# A nanobody against an XRE family regulator

Our target was an XRE family transcriptional regulator from Pseudonocardiaceae, possibly just one domain of it. The site lay along a helix near its N-terminus, together with part of another helix and nearby loops.

Target sequence: MPEPIFEAAAILGARIRARRQELKLSQEQLDGRTGVHWSYLGQVERGLRNPSLRNLLRLADGLEIDLAELVRELPAPPADEGENGPERRPRRV

Starting nanobody: DVQLQASGGGSVQAGGSLRLSCVASQNGVFSYVAGWYRQVPGSQRERVALIANDVPFYAGSVEGRFTISRDNAKNSIYLQMNNLKPEDSAVYYCRADTLRSYWGQGTQVTVSS

Structure prediction before any mutation:
């Protein structure tokens, strides 16, 4: 089972899912409100994606909630992934 | 409306163990994001441990020593604290983070050297 990419992504995803379920919306119905594709939304809800500000604003609008409520008190991501400057681990081809 | 009751704090010598419990007054309160925070006087609350998407996350200072768990049948979360250090002394608060935050009243943990 894939794990969340970092703690804040897991928390954010869980909050999005909680609000969607409170509104009794399927992921496909939320896609219809927001234009955020339902399969991508499923990955966001599981903390597997780092959504753009644009996608977060679309989601907050479709969820009828202020984006501030989705992102409050999110922990900083781990420093290890961004600390080495522009160099990234080589990708395998 | 929703009430969280924390318990299990106390005094212990360094190297000892304690188990904190937090029970919610309603079902499903711990289903999304739930965790433990701590605070010493004069400082802000700090995150200790939480569960999100069924995955536990820990502050670096407690990783390997503390374990968070959840029991949905009892509407409870727990914090097992092993190898306690004086730096772990604080008031520990449970939290449920659904569409708004719910906080327990706190339970004092005191670790003597």
């Amino acid at each position: 089972m894939p794990e969340p990419i970092f703690e804040a992504a897991a928390i954010l995803g869980a909050r999005i899912r909680a609000r969607r379920q409170e509104l009794k919306l399927s992921q496909e119905q939320l896609d219809g409100r927001t234009g955020v594709h339902w399969s991508y939304l499923g990955q966001v809800e599981r903390g597997l994606r780092n959504p753009s500000l644009r996608n977060l604003l679309r989601l907050a609008d479709g969820l009828e909630i202020d984006l501030a409520e989705l992102v409050r008190e999110l922990p900083a991501p781990p420093a290890d992934e961004g600390e080495n400057g522009p160099e990234r681990r080589p990708r395998r081809v | 409306d929703v009430q969280l009751q924390a318990s299990g704090g106390g005094s212990v010598q360094a190297g000892g163990s304690l188990r904190l419990s937090c029970v919610a007054s309603q079902n499903g309160v711990f289903s999304y994001v739930a965790g433990w925070y701590r605070q010493v006087p004069g400082s802000q609350r700090e995150r200790v441990a939480l569960i999100a998407n069924d995955v536990p996350f820990y502050a670096g200072s407690v990783e390997g020593r503390f374990t968070i768990s959840r029991d949905n049948a009892k509407n409870s979360i727990y914090l097992q604290m092993n190898n306690l250090k004086p730096e772990d002394s604080a008031v520990y608060y449970c939290r449920a983070d659904t569409l708004r935050s719910y906080w327990g009243q706190g339970t004092q943990v005191t670790v003597s050297s």

I number each chain sequentially, without an antibody numbering scheme. All structures and binding outcomes here were computed, and none was confirmed by measurement. A script made each design from the best one so far, which I call the template. Changes always refer to the nanobody.

## The three binding loops

We began with N53H+F57E+L99G, predicted to bind much less tightly than the template. No reliable pose emerged. In the template, CDR2's Asn53 hydrogen-bonded to the target's Arg17 and the backbone of Ala10 and Glu45, while Phe57 covered target Pro4, Glu7 and Ala10. Leu99, in CDR3, rested on target Arg19. A glutamate at 57 may have repelled Glu7, but all three positions changed together.

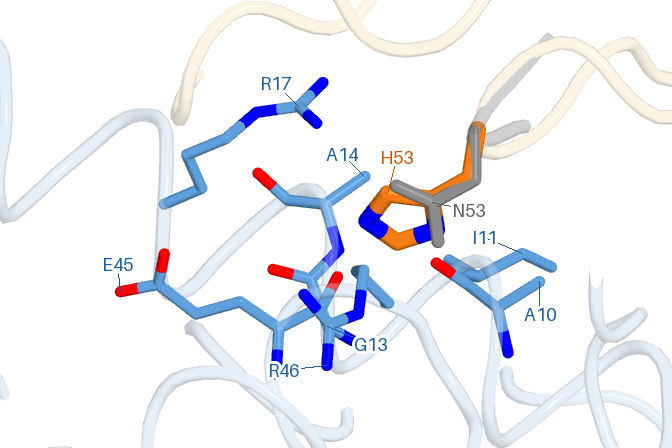
N53H laid onto the template's pose near target Ala10, Arg17 and Glu45, with the old side chain gray, the new one orange and target residues blue. Each close-up shows one of several predicted models, with close polar atoms joined by dashes; the discussion ignores those that don't recur across predictions.

As far as predicted binding went, Y32H+F57N+L99Q was strongly detrimental, again without a trustworthy structure. CDR1's Tyr32 had lain against target Arg17 and Ala18 and hydrogen-bonded to Gln21. All three replacements were more polar, so I suspect a loss of nonpolar packing.

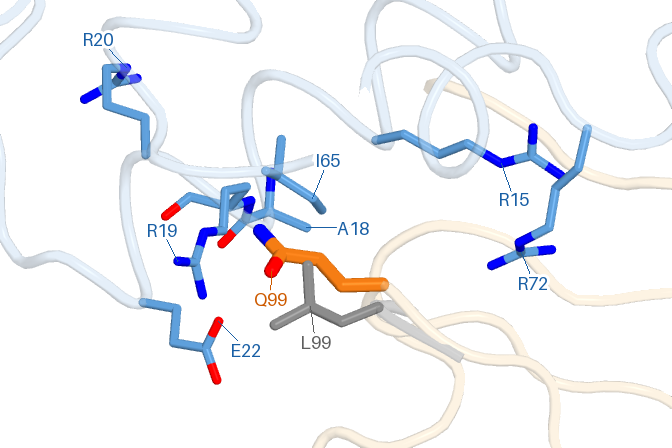
L99Q laid onto the template's pose near target Ala18, Arg19 and Glu22.

By the model's reckoning, D97F+R100T+S101G was a far weaker binder, and its placement was uncertain. In CDR3, Asp97 had formed salt bridges with target Arg15 and Arg72, Ser101 had hydrogen-bonded to Arg72, and Arg100 had grazed it. Phenylalanine and glycine side chains could supply neither the charge nor the hydrogen bond.

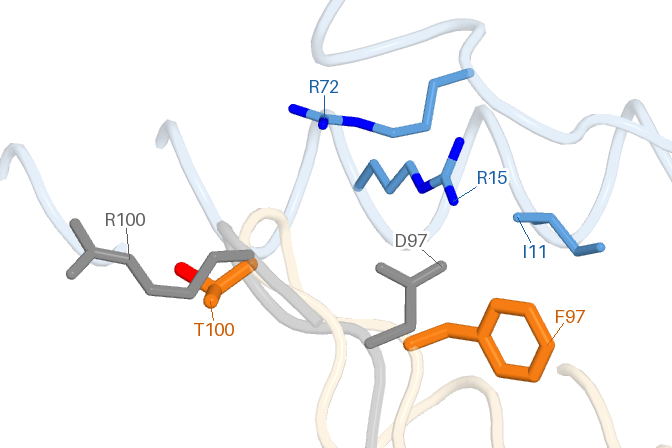
D97F+R100T beside target Ile11, Arg15 and Arg72.

Y32H+V55L+L99M was expected to associate less readily than the template. His32 kept the bond to target Gln21 and the contact with Ala18, but lost Arg17. In CDR2, Leu55 met target Pro4 as valine had, while Met99 added Glu22 to its Arg19 contact. That extra reach may not have made up for the smaller ring at 32.

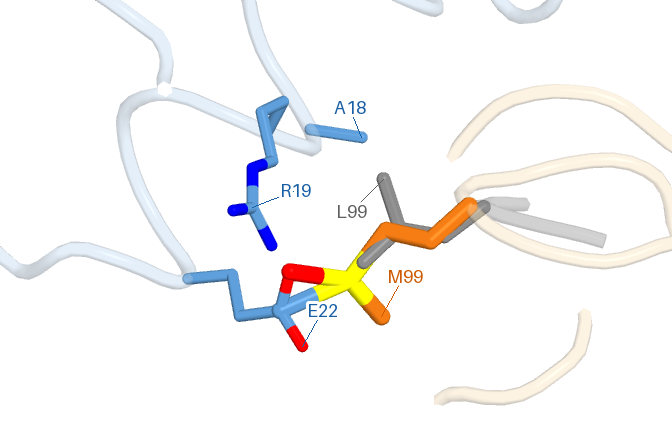
L99M beside target Ala18, Arg19 and Glu22.

S31T+F57N+L99Y came out as affinity-lowering in the prediction, and the pose shifted. CDR1's position 31 lost its faint touch on target Arg17, and Asn57 only brushed Pro4. Tyr99 packed on target Arg15 and hydrogen-bonded to Glu22 and the Arg19 backbone. Target Glu7 traded the nanobody's Arg47 and Leu50 for Tyr37 and Arg95. The new bonds apparently did not repay the lost packing.

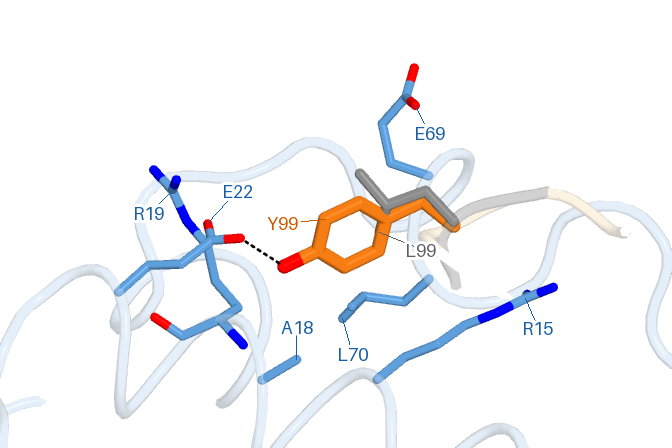
L99Y near target Arg15, Arg19 and Glu22, with the template laid onto the new pose.

## CDR2 and the framework beside it

V29I+V55I+F57L was predicted to bind about as tightly as the template, which we kept. Position 29, in CDR1, stayed clear of the target. Ile55 moved from target Pro4 to Met1, and Leu57 held Pro4 and reached Glu3 but gave up Glu7 and Ala10. Framework Tyr37 gained a hydrogen bond to Glu7, so gains and losses perhaps balanced.

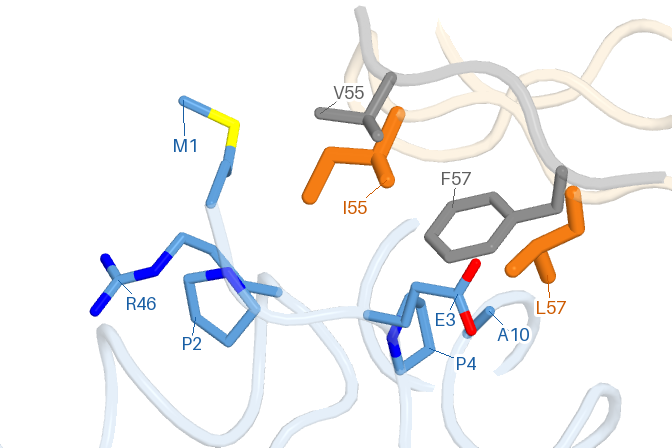
F57L+V55I near target Met1, Glu3 and Pro4, with the template laid onto the new pose.

For modelled binding, N53V+F57Y+D97F was very damaging, and no dependable pose was found. Tyr57 retained a ring, but valine could not make Asn53's side-chain hydrogen bonds, and phenylalanine again removed the charge facing target Arg15 and Arg72. I could not separate these effects.

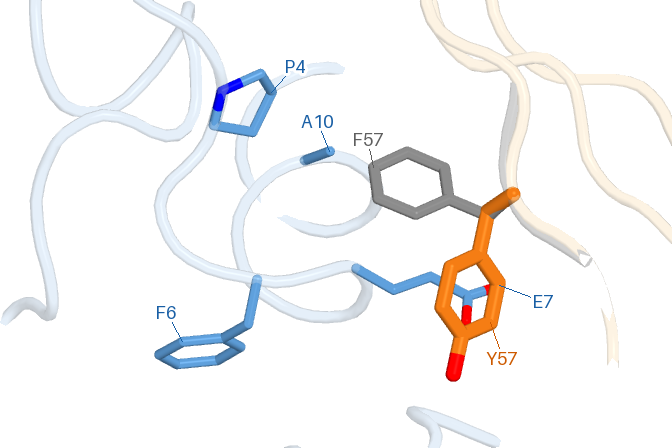
F57Y laid onto the template's pose near target Pro4, Phe6, Glu7 and Ala10.

The model rated L50N+N53F+D97Q+L99Y about as good a binder as the template, so it was not adopted. In CDR2, Asn50 replaced leucine's packing on target Glu7 and Ile11 with a hydrogen bond to Glu7. Phe53 lost asparagine's bonds but packed on target Ala10, Ala14 and Arg46. Gln97 hydrogen-bonded to Arg15, and Tyr99 kept Arg19 while bonding to Glu22. In this company, a neutral polar residue at 97 seemed tolerable.

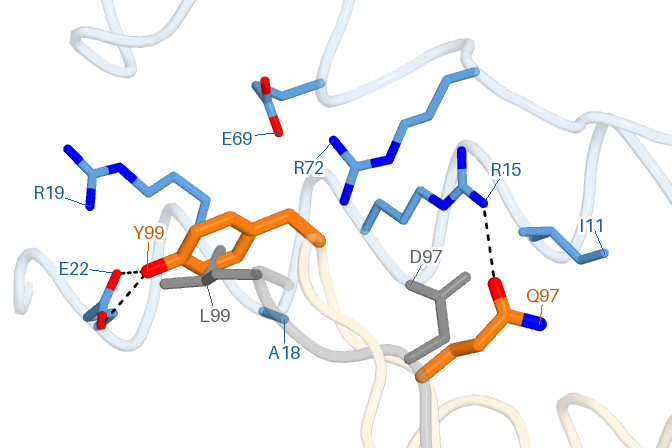
L99Y+D97Q near target Arg15, Arg19, Glu22 and Arg72.

N53Y+F57H+R95Y was computed to associate less readily. Tyr53 leaned on target Arg17 and Arg46 without asparagine's hydrogen bonds, and His57 merely grazed Glu3. In CDR3, Arg95 had paired with target Glu73 while sitting near the like-charged Arg72; tyrosine gave up both for faint contacts with Ile11 and Arg15. Uncovering target Pro4 and Ala10 plausibly contributed.

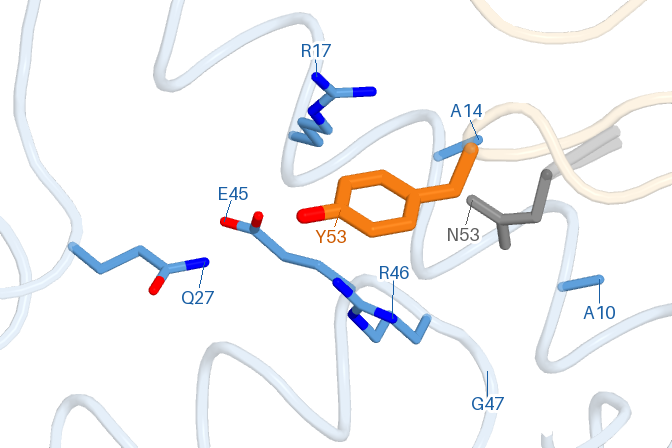
N53Y beside target Ala14, Arg17, Glu45 and Arg46.

## The helix face and the Arg72 loop

Y32G+L50G+R95P+S101E was classed as roughly affinity-preserving in the prediction, and the template stayed. The pose shifted: Gly32 only skimmed target Ala14, positions 50, 95 and 101 lost their steady contacts, and Leu99 left target Arg19. The contacts did not explain why so much loss was tolerated.

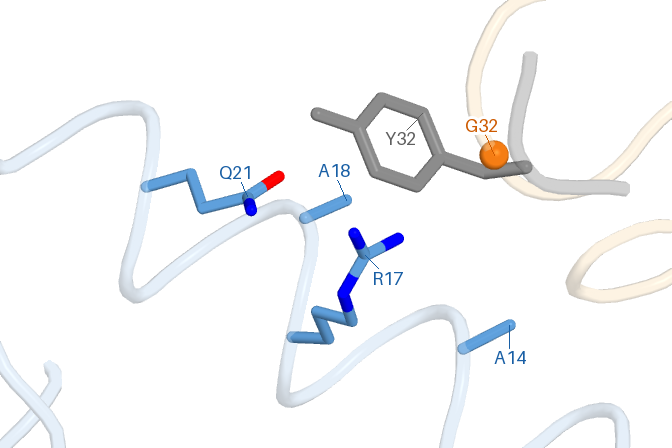
Y32G beside target Ala14, Arg17, Ala18 and Gln21.

V33I+D54E+S101D was predicted to bind more tightly, and it became the template. In CDR1, the larger Ile33 kept valine's contact with target Ile11. CDR2's Glu54 newly brushed Met1, while Asp101 only grazed Arg72, where serine had made a hydrogen bond. Tyr32 traded its bond to target Gln21 for packing, and Leu99 reached Glu69. Fuller packing or added negative charge near an arginine-rich surface may have helped, though neither was isolated.

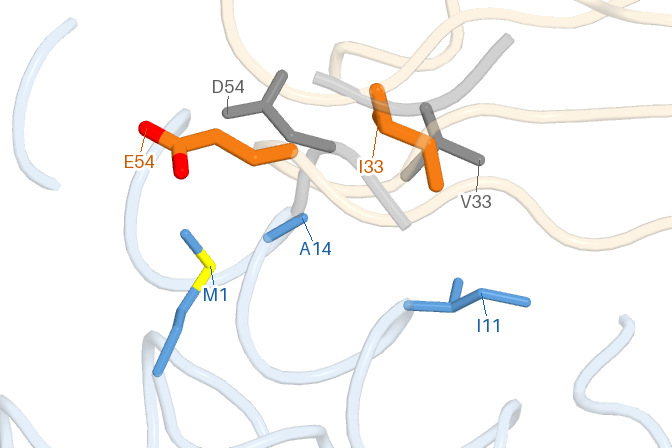
V33I+D54E near target Met1, Ile11 and Ala14.

Against this new template, the predicted effect of Y32F+A52W+V55M+F57N was severely detrimental, with no reliable pose. CDR2's small Ala52 had sat against target Ala10, where tryptophan probably lacked room. The design also removed Tyr32's hydroxyl, lengthened the side chain facing target Pro4 and took away Phe57's ring.

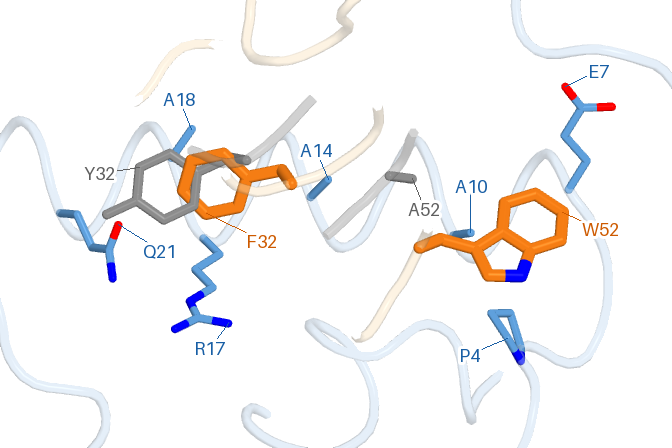
Y32F+A52W near target Ala10, Arg17, Ala18 and Gln21.

The model judged Y32R+A52Q+D97Y+R100K a much weaker binder and could not place it with confidence. Arg32 would have brought positive charge toward target Arg17, and Gln52 bulk toward Ala10. Tyr97 could not keep the salt bridges to Arg15 and Arg72, while lysine at least preserved the charge with which Arg100 had paired with target Glu22.

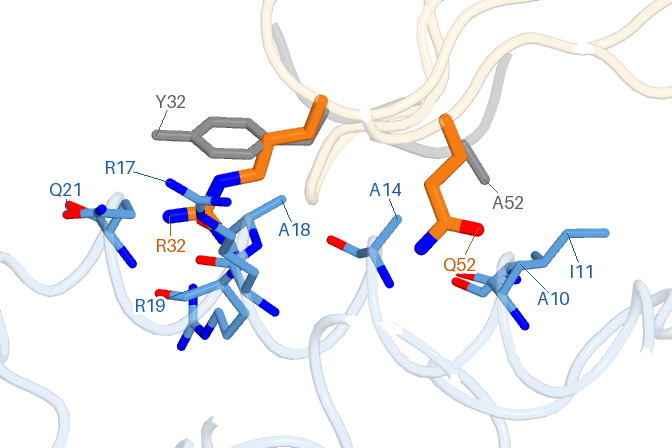
Y32R+A52Q laid onto the template's pose near target Ala10, Arg17 and Gln21.

## The N-terminal segment and CDR3

S31K+V55I+F57L+D101S was expected to associate less readily than the template. Lys31, previously a serine out of contact, grazed target Gln21. Ile55 left Pro4 for a faint touch on Pro2, and Leu57 kept only Pro4. Ser101 drifted from target Arg72, and Arg95 lost its Glu73 salt bridge and neared Arg15. The same changes at 55 and 57 had appeared in a neutral design, so context seemed to matter.

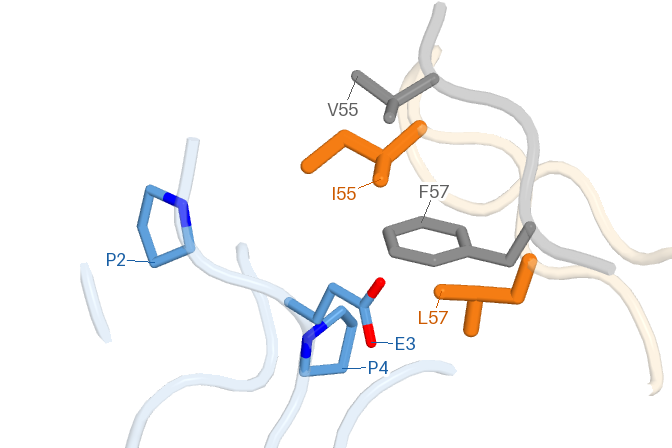
F57L+V55I near target Pro2, Glu3 and Pro4, with the template laid onto the new pose.

V29I+V55S+D101S was predicted to be affinity-enhancing, and we carried it forward as the template. Ile29 made no steady contact, Ser55 still met target Pro4, and Ser101 lost aspartate's slight touch on Arg72. Tyr32 regained its bond to target Gln21, and the backbone of CDR3's Thr98 bonded to Arg15. The gain may have been indirect, through how the loops settled.

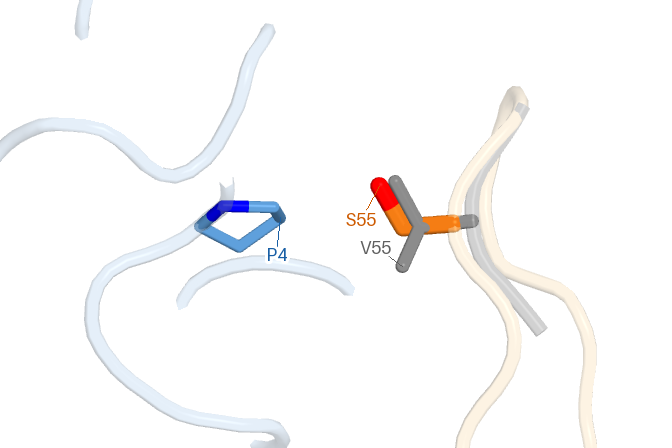
V55S beside target Pro4.

S55E+F57N+T98I+L99G was computed to bind far less tightly than that template, and its pose was unresolved. Glutamate brought charge to the Pro4 contact, and asparagine replaced a ring that now also covered target Phe6. Thr98 and Leu99 had both bonded to target Arg72 through their backbones, and Leu99 had packed on Arg15 and Arg19. Glycine would have removed that packing and perhaps loosened the loop.

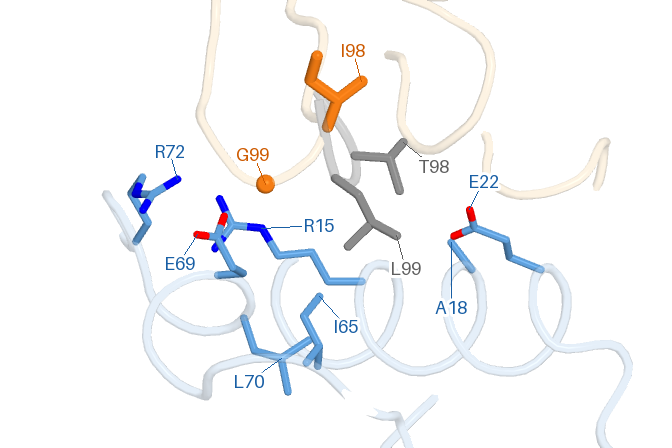
L99G+T98I near target Arg15, Ala18 and Arg72.

In terms of predicted binding, S55A+P56I+T98F+S101D was beneficial, and it became the template. Ala55 kept target Pro4, and its neighbor Ile56, like proline, made no steady contact. Phe98 exchanged backbone bonds to target Arg15 and Arg72 for packing on Ala18. Asp101 now formed a salt bridge with Arg72, despite nearby Glu73. Covering an alanine and pairing with an arginine were both plausible gains, though inseparable here.

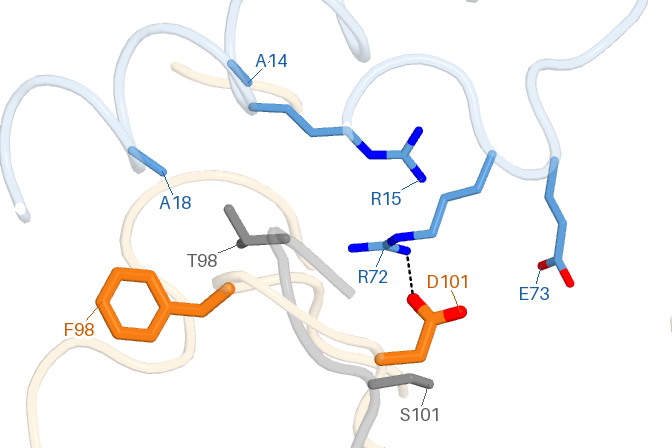
T98F+S101D near target Arg15, Ala18, Arg72 and Glu73.

By the model's estimate, L50I+E54K+F98I+L99I was a far weaker binder than the template. Ile50 kept target Ile11 but lost Glu7, and Lys54 reversed a charge that had grazed Arg17. Ile98 retained Ala18 and added a backbone bond to Arg72. Ile99 held Arg19 but swung from Ala18 and Glu22 toward Ile65 and Glu69. Tyr32 also lost its Gln21 bond and Asn53 its Arg17 packing, suggesting a poorer fit along the target helix.

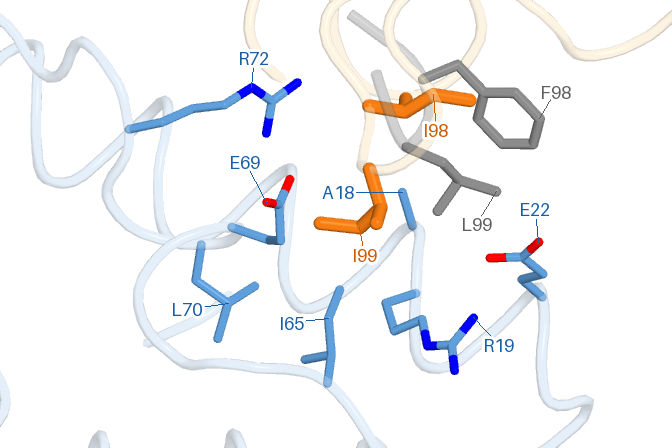
L99I+F98I near target Ala18, Arg19, Glu69 and Arg72.

Y32F+L50I+L99S+R100N was predicted to associate less readily. Phe32 packed as tyrosine had but could not hydrogen-bond to target Gln21, and Ile50 again lost Glu7. Ser99 bonded to Glu22 but gave up leucine's packing on Ala18, Arg19 and Glu22, while Asn100 lost a faint Arg72 contact. One new hydrogen bond probably could not offset all this.

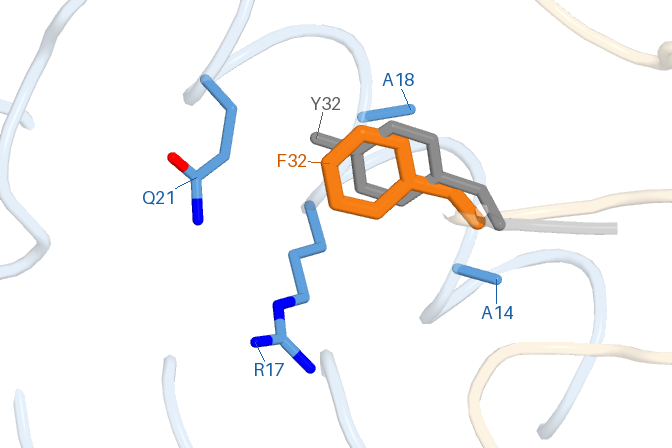
Y32F beside target Arg17, Ala18 and Gln21.

## The whole interface

The best design overall carried V29I+V33I+D54E+V55A+P56I+T98F+S101D relative to the start. It was predicted to bind far better than the starting nanobody, with a confidently modelled interface.

Final nanobody: DVQLQASGGGSVQAGGSLRLSCVASQNGIFSYIAGWYRQVPGSQRERVALIANEAIFYAGSVEGRFTISRDNAKNSIYLQMNNLKPEDSAVYYCRADFLRDYWGQGTQVTVSS

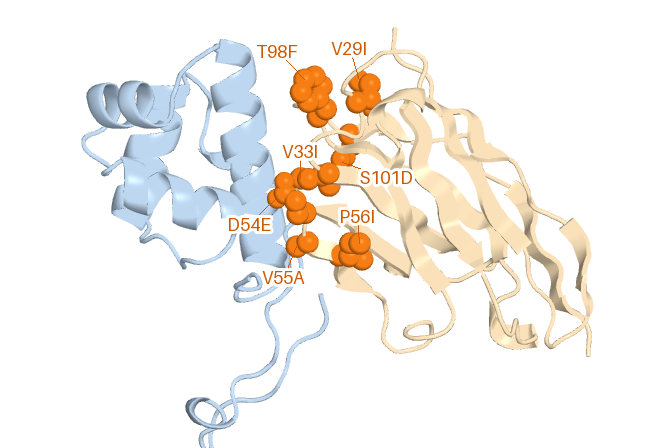
The final complex, with the target pale blue, the nanobody pale orange and side chains that differ from the start as orange spheres.

So what did this target want? Since changes always came in groups, these are patterns in the predictions. They favored nonpolar cover at the start of the helix: the nanobody's Phe57 over target Pro4, Phe6, Glu7 and Ala10, small residues at 52 and 55, and Leu50 and Ile33 against target Ile11. Framework Arg47 paired with target Glu7.

Farther along, they favored Tyr32, packing on the target helix and bonding to Gln21, and Asn53, bonding to the target's Glu45 backbone, although neutral designs showed that neither was indispensable. In CDR3, they favored hydrophobic Phe98 and Leu99 over target Ala18 and Arg19, and acidic side chains toward the target's arginines: Asp97 for Arg15 and Arg72, and Asp101 for Arg72, though serine at 101 also featured in an improved design.

The things to avoid were an aromatic ring at 97, bulk at 52, glycine at 99, and anything more polar than phenylalanine at 57. Every design containing one of those was predicted to bind worse than its template.